This site on a pentatricopeptide repeat-containing protein from Papaver somniferum posed a problem of mixed chemistry. Its helices placed basic and acidic side chains close together, next to aromatic and aliphatic ones. An antibody had to cover the oily surface while finding partners for the charges it buried.

Target sequence: MHVGSSLIEMYAKCGNLTDAEYVFHAMPTRDMISWNSIIKAYSQNGYPKKAIMHFRKMTEEEGIKPTSTTFVAVLSACSHSGLVDEGLTFLRQ

Starting antibody Fv: VH: EVQLVESGGGLVQPGGSLRLSCAASGFTIGTYFMSWVRQAPGKGLEWVASILLIVGFTDYADSVKGRFTISADTSKNTAYLQMNSLRAEDTAVYYCARGRNYSALQALWGQGTLVTVSS VL: DIQMTQSPSSLSASVGDRVTITCRASQDIDKWLAWYQQKPGKAPKLLIYSASRLQSGVPSRFSGSGSGTDFTLTISSLQPEDFATYYCQQSYEFPLTFGQGTKVEIK

Here is the predicted structure of the unmutated complex.
């Protein structure tokens, strides 16, 4: 459902990650779009540990596979850490 | 064929240091969560530390924070646990574990290496 | 930190018995719970992840259920190779804490 993912993004732009997380948990199903939205929310608001926490949960879901959008969001979270080159190597495989 | 082999355990005095190694074969460590989990004799499991190298993530249990450092070297396909300022309560079998894909859940385990901290 | 409490600490059972082990989290962890089996002298083995998902290669007599704070591991018909210690672990947030373990022994 795209409405839930749009709400997550709206709350993230306002810095309200508590409500973004609430929306994410309240969604009846959590698909690839919703996972990418919550990961992006934490990455863009300077919470790399929480972005990584959601990324690993996404990878535990059956039928949901990380995409290039997912990896860009995760790499954005680590750009401050100086590991961008290693992240880019991972994307190339 | 996919396996983890720990080494570097042994007897050490309190305040001493040890470096544990976890050599991986059959996969590339840089793209998986690698973790150390320990088990004191006759006791349960305790998560110690995890690393996801591709994004520079590390985290530690409060009991070892500031004393232990997890790291990895992709050129040697090996993860490490540097243990400093060792205490008697650090005595345990230390297991290296690999996550399930990018998950921090411990799906593949080594057989462990014993660390004994005693005077 | 999230505390995980298993019950019972130990139990005795016979081959063929239905065995139920519970795990309670100190806060809501949604479905982010795993179960491990450990035999004496061996490393742990992942059985269940995401509360109810069976890890590849694990017999179907193992099942997991629950969400929120209360979780259950069930062995529908205990086999001789199932006598072991079982641990739950929350994967909701770091640190990834384990329960204290449940030992399943031969009656």

All structures and outcomes here came from computer modelling, and none was tested in the laboratory. Antibody residues are labelled heavy or light and numbered sequentially along each chain. In each round, a script made swaps in the working design, the best variant so far, and the result was compared with it.

## Round 1: Light 92

Light p.Tyr92Asn, in CDR-L3, was predicted to favor binding. The tyrosine had rested against target Lys57 and formed a backbone hydrogen bond with it. Asparagine kept that bond and replaced the packing with side-chain hydrogen bonding, suggesting that a small polar partner suited the lysine better than a ring. The swap entered the working design.

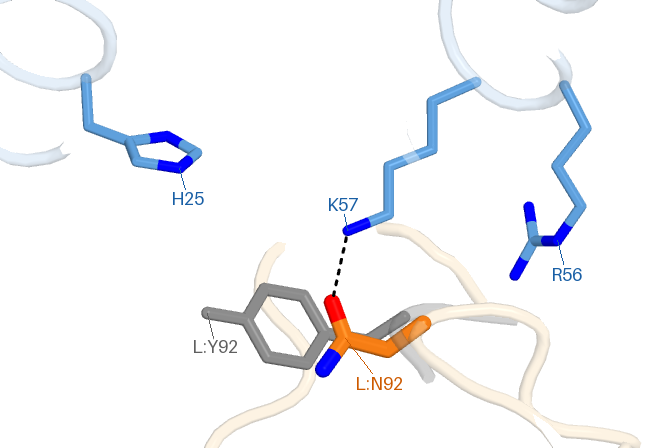
Light p.Tyr92Asn near target Arg56 and Lys57, with the old side chain gray, the new one orange and target residues blue. Here and below, any dashes link polar atoms that lie close in one sampled model; only those that persist from model to model count as bonds in the text.

## Round 2: Heavy 59 and light 32

Against the working design, heavy p.Asp59Tyr + light p.Trp32Val lost heavily on predicted affinity. Heavy Asp59, in CDR-H2, had formed a salt bridge with target Lys49, while light Trp32, in CDR-L1, had lain against target Lys57 and Glu60. The variant could not be placed reliably on the target. Losing either the charge or the broad ring might have been responsible, and both swaps were dropped.

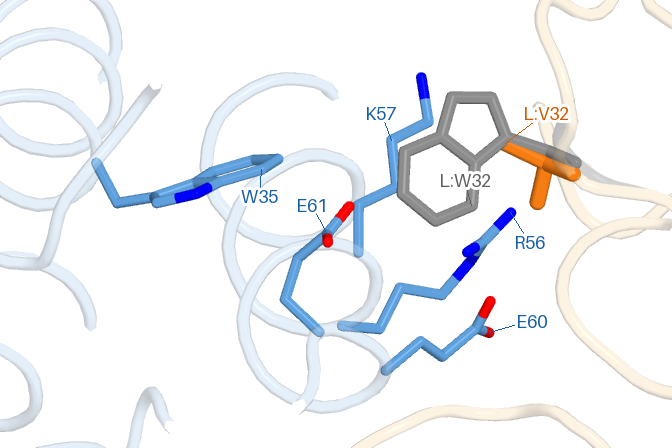
Light p.Trp32Val, laid onto the earlier design's pose, near target Trp35, Lys57 and Glu60.

## Round 3: Heavy 100 and 102

For heavy p.Arg100Asn + heavy p.Tyr102Thr, both in CDR-H3, predicted affinity stayed about flat. Neither residue at heavy 100 engaged the target steadily. At heavy 102, threonine still touched target Phe55 and Thr59, traded Pro66 and Phe71 for Phe90, and hydrogen-bonded to Thr59. Gains may have offset losses, and the pair was not kept.

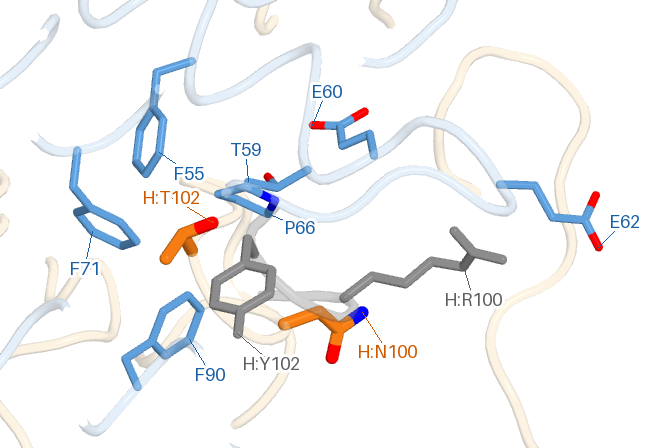
Heavy p.Arg100Asn + heavy p.Tyr102Thr near target Phe55, Thr59, Pro66, Phe71 and Phe90.

## Round 4: Heavy 100 and light 91

With heavy p.Arg100Glu + light p.Ser91Lys installed, the antibody was predicted to be a superior binder. Previously unengaged, heavy 100 now formed a salt bridge with target Arg56, though it lay near the like-charged target Glu60. Light Lys91, in CDR-L3, kept serine's backbone hydrogen bond to target Arg56 and also packed against it, despite their shared positive charge. This round could not divide the credit, and both swaps were carried forward.

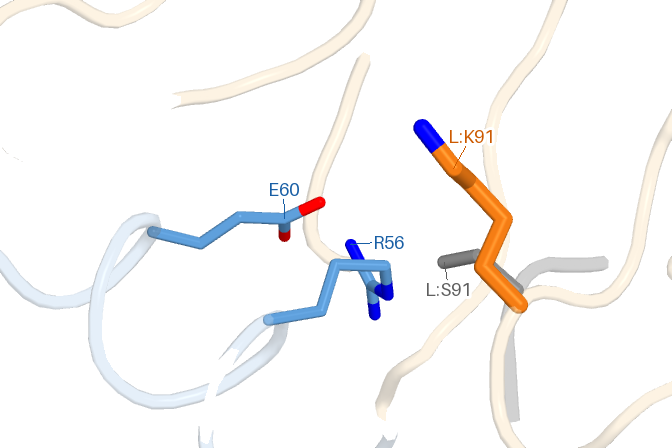
Light p.Ser91Lys beside target Arg56 and Glu60.

## Round 5: Light 32

After light p.Trp32Ile, the computed affinity was lower. Tryptophan had spanned target Trp35, Lys57 and Glu60, whereas isoleucine reached only Glu61, and neighboring light Lys31 lost its salt bridge to that glutamate. A flat ring probably covered these long side chains better than a short branched group could. Tryptophan stayed.

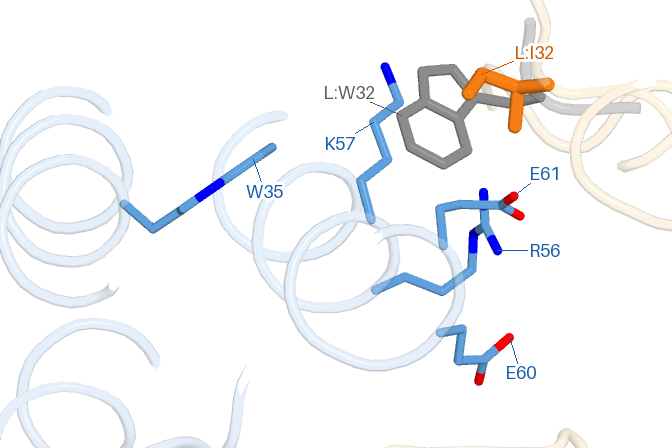
Light p.Trp32Ile among target Trp35, Lys57, Glu60 and Glu61.

## Round 6: Heavy 105 and light 93

Heavy p.Leu105Val + light p.Glu93Gln disfavored binding in the model. Valine in CDR-H3 touched target Glu60 as leucine had, and glutamine in CDR-L3 grazed target Met53 as glutamate had. Nearby packing shifted in both directions, so the contacts offered no clear explanation. The pair was discarded.

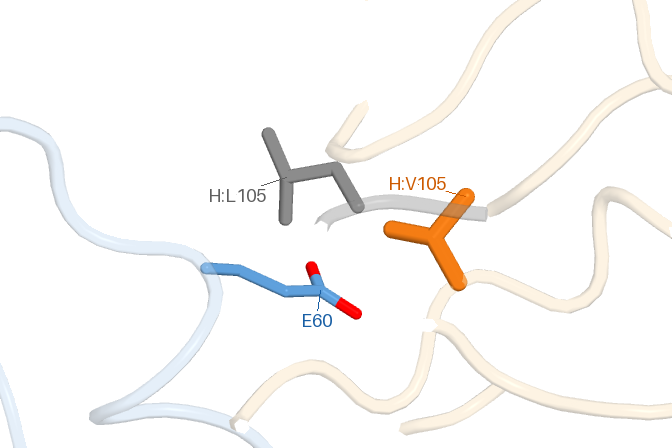
Heavy p.Leu105Val beside target Glu60, with the old binder laid onto the new pose.

## Round 7: Heavy 59

The heavy p.Asp59Asn variant fell far behind the working design on predicted affinity. Asparagine, similar in size but uncharged, lost both the salt bridge and the packing with target Lys49, and the antibody adopted a different pose. Together with the tyrosine in round 2, this suggested that the negative charge anchored this edge of the interface. Aspartate was retained.

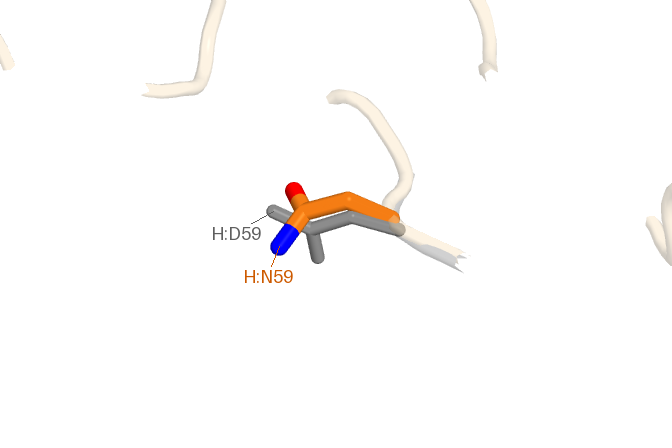
Heavy p.Asp59Asn, with the old binder laid onto the new pose and no target residue near enough to draw.

## Round 8: Light 92

Light p.Asn92Tyr sent predicted affinity down. The backbone hydrogen bond to target Lys57 survived, but the one from the side chain disappeared. Reversing round 1 in a newer background supported the same inference, that the lysine preferred a compact polar partner. Asparagine remained.

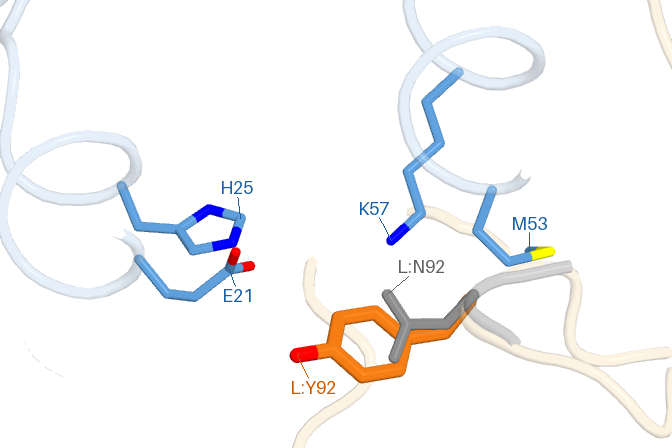
Light p.Asn92Tyr near target Met53 and Lys57.

## Round 9: Heavy 56

Carrying heavy p.Gly56Leu, the antibody was expected to be an inferior binder. This CDR-H2 glycine had only brushed target Val84, while leucine settled against target Leu83 and Gly87. Added contact did not explain a loss, though the loop may have needed a backbone shape that glycine adopts more easily. The swap was rejected.

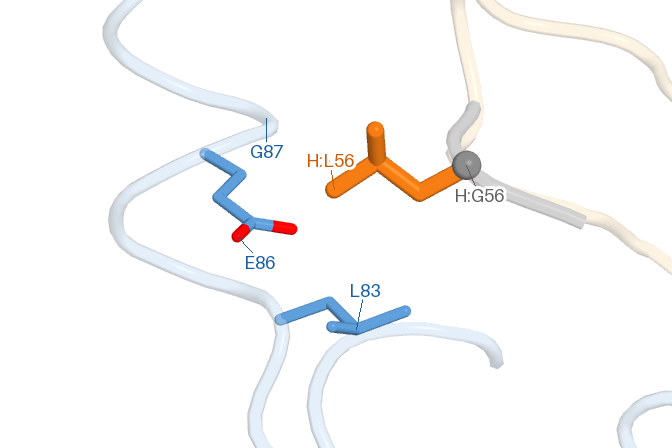
Heavy p.Gly56Leu near target Leu83, Glu86 and Gly87.

## Round 10: Heavy 105 and light 93

After heavy p.Leu105Gly + light p.Glu93Arg, modelled affinity was much lower. Glycine gave up leucine's contact with target Glu60. In an altered pose, arginine met target Thr67, where glutamate had skimmed Met53. Either the missing side chain or the charge reversal could have unsettled the complex, and neither was kept.

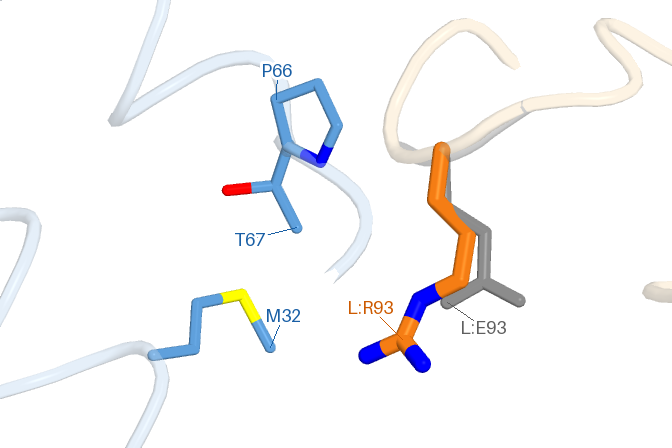
Light p.Glu93Arg near target Met32, Pro66 and Thr67, with the old binder laid onto the new pose.

## Round 11: Heavy 100

Heavy p.Glu100Tyr was computed to favor binding. Glutamate had paired with target Arg56 at the price of sitting near target Glu60. Tyrosine surrendered that salt bridge, lay across target Glu60 and Glu61, and hydrogen-bonded to Glu61. Next door, heavy Asn101 gained packing on target Thr59, and heavy Tyr102 bonded to it backbone to backbone. Replacing an acid with a hydrogen-bond donor plausibly suited this acidic stretch, and tyrosine joined the working design.

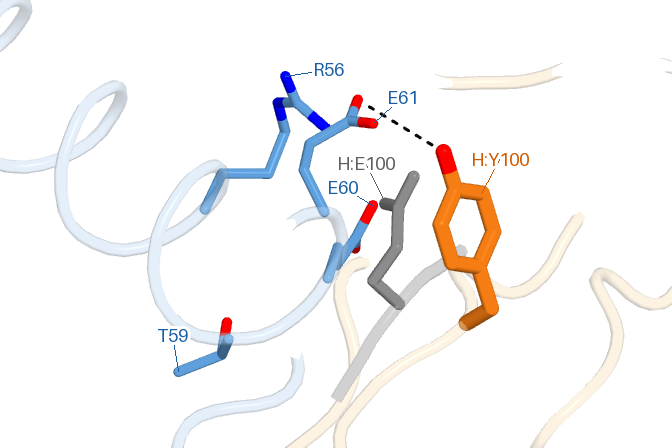
Heavy p.Glu100Tyr among target Arg56, Thr59, Glu60 and Glu61.

## Round 12: Heavy 57 and 102

Heavy p.Phe57Leu + heavy p.Tyr102Phe lost to the working design by a wide margin in predicted affinity. Leucine in CDR-H2 preserved the contact with target Ile52. Heavy Tyr102 had bonded to the backbone of target Thr59 and nestled against Gly63, Lys65 and Pro66, but phenylalanine touched Phe90 instead. That relocation may have mattered, although neither swap was tested alone. Both were dropped.

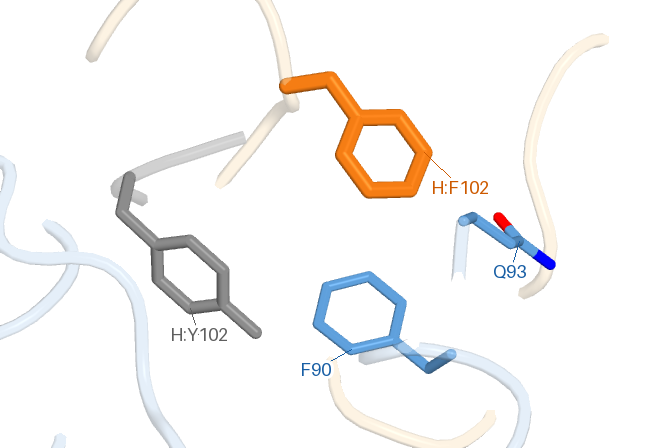
Heavy p.Tyr102Phe near target Phe90 and Gln93, with the old binder laid onto the new pose.

## Round 13: Heavy 30 and light 93

For heavy p.Gly30Val + light p.Glu93Ser, predicted affinity went sharply down. Valine in CDR-H1 lost glycine's faint contact with target Phe90, while serine grazed target Met53 as before. These small changes hardly accounted for the result, though heavy Tyr100 also lost its hydrogen bond to target Glu61, hinting at an indirect effect. The pair was set aside.

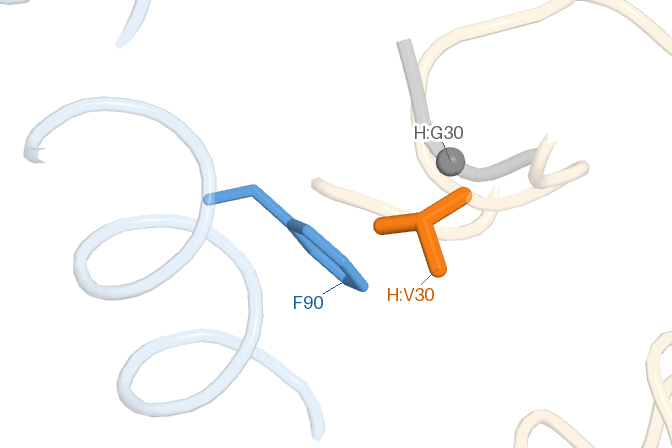
Heavy p.Gly30Val near target Phe90.

## Round 14: Heavy 53

With heavy p.Leu53Pro, the antibody was predicted to be a roughly equivalent binder. Neither residue made lasting contact with the target. Elsewhere in CDR-H2, heavy Phe57 gained target Cys78 and heavy Val55 lost target Phe71. The loop apparently tolerated proline's rigidity without profiting from it, so leucine stayed.

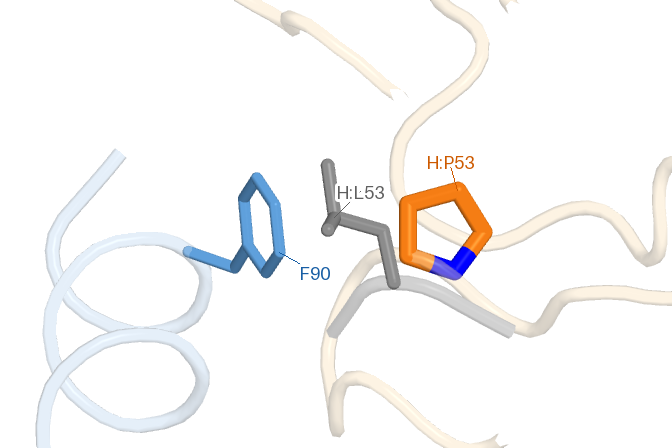
Heavy p.Leu53Pro near target Phe90.

## Round 15: Heavy 100 and light 92

After heavy p.Tyr100Arg + light p.Asn92Asp, expected affinity was about the same. Arginine replaced tyrosine's contacts with a hydrogen bond to the backbone of target Glu60. Aspartate kept the backbone bond to target Lys57 and added a salt bridge in place of asparagine's side-chain bond. Both matched the local charge, but one could have masked a cost of the other. The working design was unchanged.

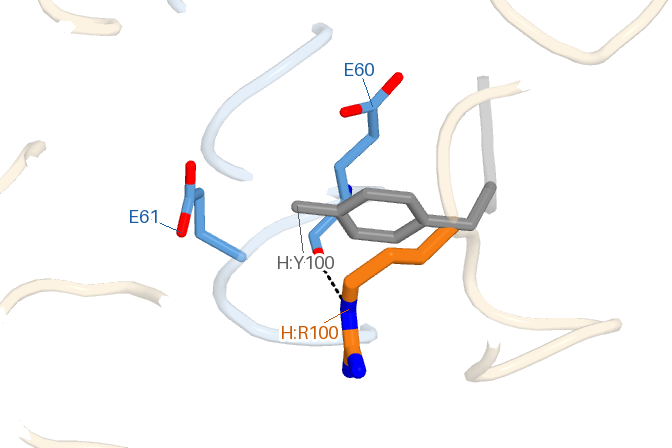
Heavy p.Tyr100Arg beside target Glu60 and Glu61.

## Round 16: Heavy 33 and 102

Heavy p.Phe33Leu + heavy p.Tyr102Phe was predicted to disfavor binding. Leucine in CDR-H1 still met target Arg56 but no longer reached Ile52. Heavy Phe102 stayed against target Gly63, Lys65 and Pro66, yet lost its hold on Thr59, as in round 12. Either loss could have contributed, and the pair was not adopted.

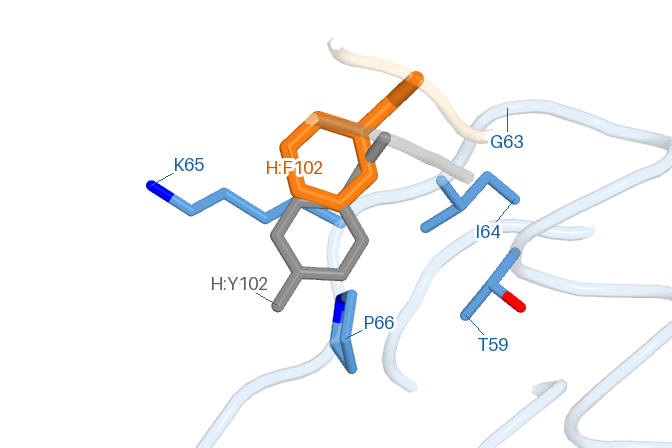
Heavy p.Tyr102Phe near target Thr59, Gly63, Lys65 and Pro66.

## Round 17: Light 96

The light p.Leu96Ile variant roughly tied with the working design on computed affinity. Both isomers only just reached target Met53 from CDR-L3, so moving the branch point probably changed little. Leucine was kept.

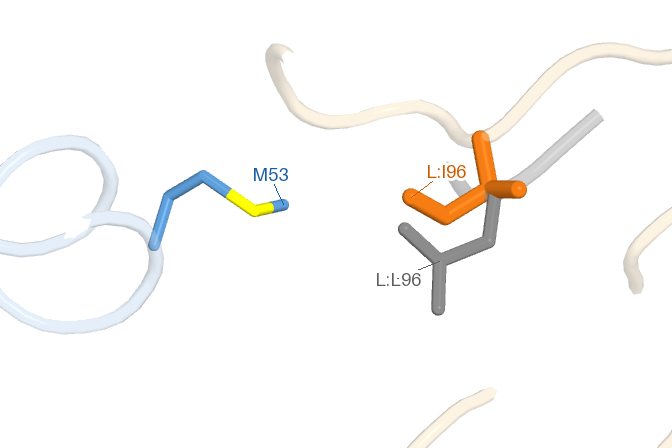
Light p.Leu96Ile near target Met53.

## Round 18: Light 91

Light p.Lys91Ser drove predicted affinity steeply down. In the working design, lysine had packed along target Arg56 and formed a salt bridge with target Glu60. Serine retained only the backbone hydrogen bond to Arg56, and heavy CDR-H3 lost hydrogen bonds to target Thr59 and Glu61. This reversal isolated one swap from round 4, suggesting that lysine's reach and charge outweighed any repulsion from the arginine. Lysine stayed.

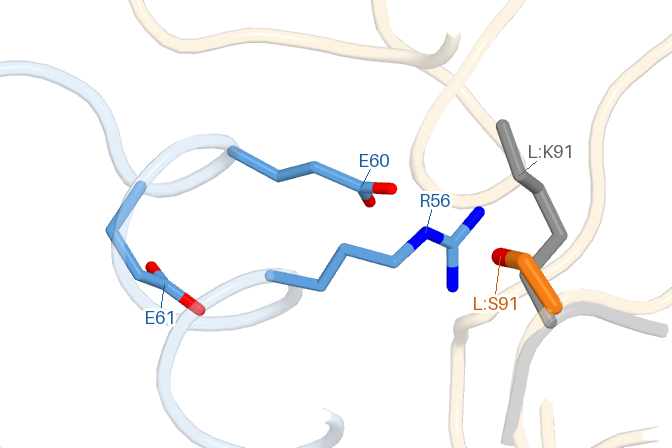
Light p.Lys91Ser near target Arg56, Glu60 and Glu61.

## What the predictions favored

The best design overall came from round 11 and differed from the start by heavy p.Arg100Tyr + light p.Ser91Lys + light p.Tyr92Asn. It was predicted to bind far better than the starting antibody, with a confidently modelled interface.

Final antibody Fv: VH: EVQLVESGGGLVQPGGSLRLSCAASGFTIGTYFMSWVRQAPGKGLEWVASILLIVGFTDYADSVKGRFTISADTSKNTAYLQMNSLRAEDTAVYYCARGYNYSALQALWGQGTLVTVSS VL: DIQMTQSPSSLSASVGDRVTITCRASQDIDKWLAWYQQKPGKAPKLLIYSASRLQSGVPSRFSGSGSGTDFTLTISSLQPEDFATYYCQQKNEFPLTFGQGTKVEIK

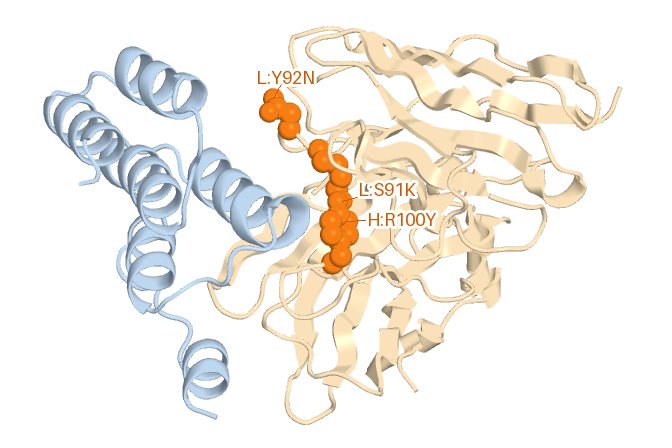
The final complex, with the target pale blue, the antibody pale orange and side chains that differed from the start as orange spheres.

The predictions favored giving the target's charges well-placed partners: an acid at heavy 59 for target Lys49, a long basic side chain at light 91 for target Glu60, and a small polar one at light 92 for target Lys57. At heavy 100, facing target Glu60 and Glu61, tyrosine beat glutamate, while arginine held level when paired with light Asp92.

They also favored a broad ring at light 32, over target Trp35 and Lys57. Heavy Phe33, Leu52, Ile54, Val55 and Phe57 covered the oily surface around target Ile52, Phe55 and Phe71, and heavy Tyr102 met target Thr59 and the following loop. Evidence for these heavy residues was weaker, since they were swapped only in pairs or not at all.

The clearest changes to avoid were neutralizing heavy Asp59, shortening light Lys91 to serine, shrinking light Trp32, restoring tyrosine at light 92 and putting leucine in place of heavy Gly56. Every pair that replaced light Glu93 or put phenylalanine at heavy 102 also lost predicted affinity, though the blame could not be assigned to one swap.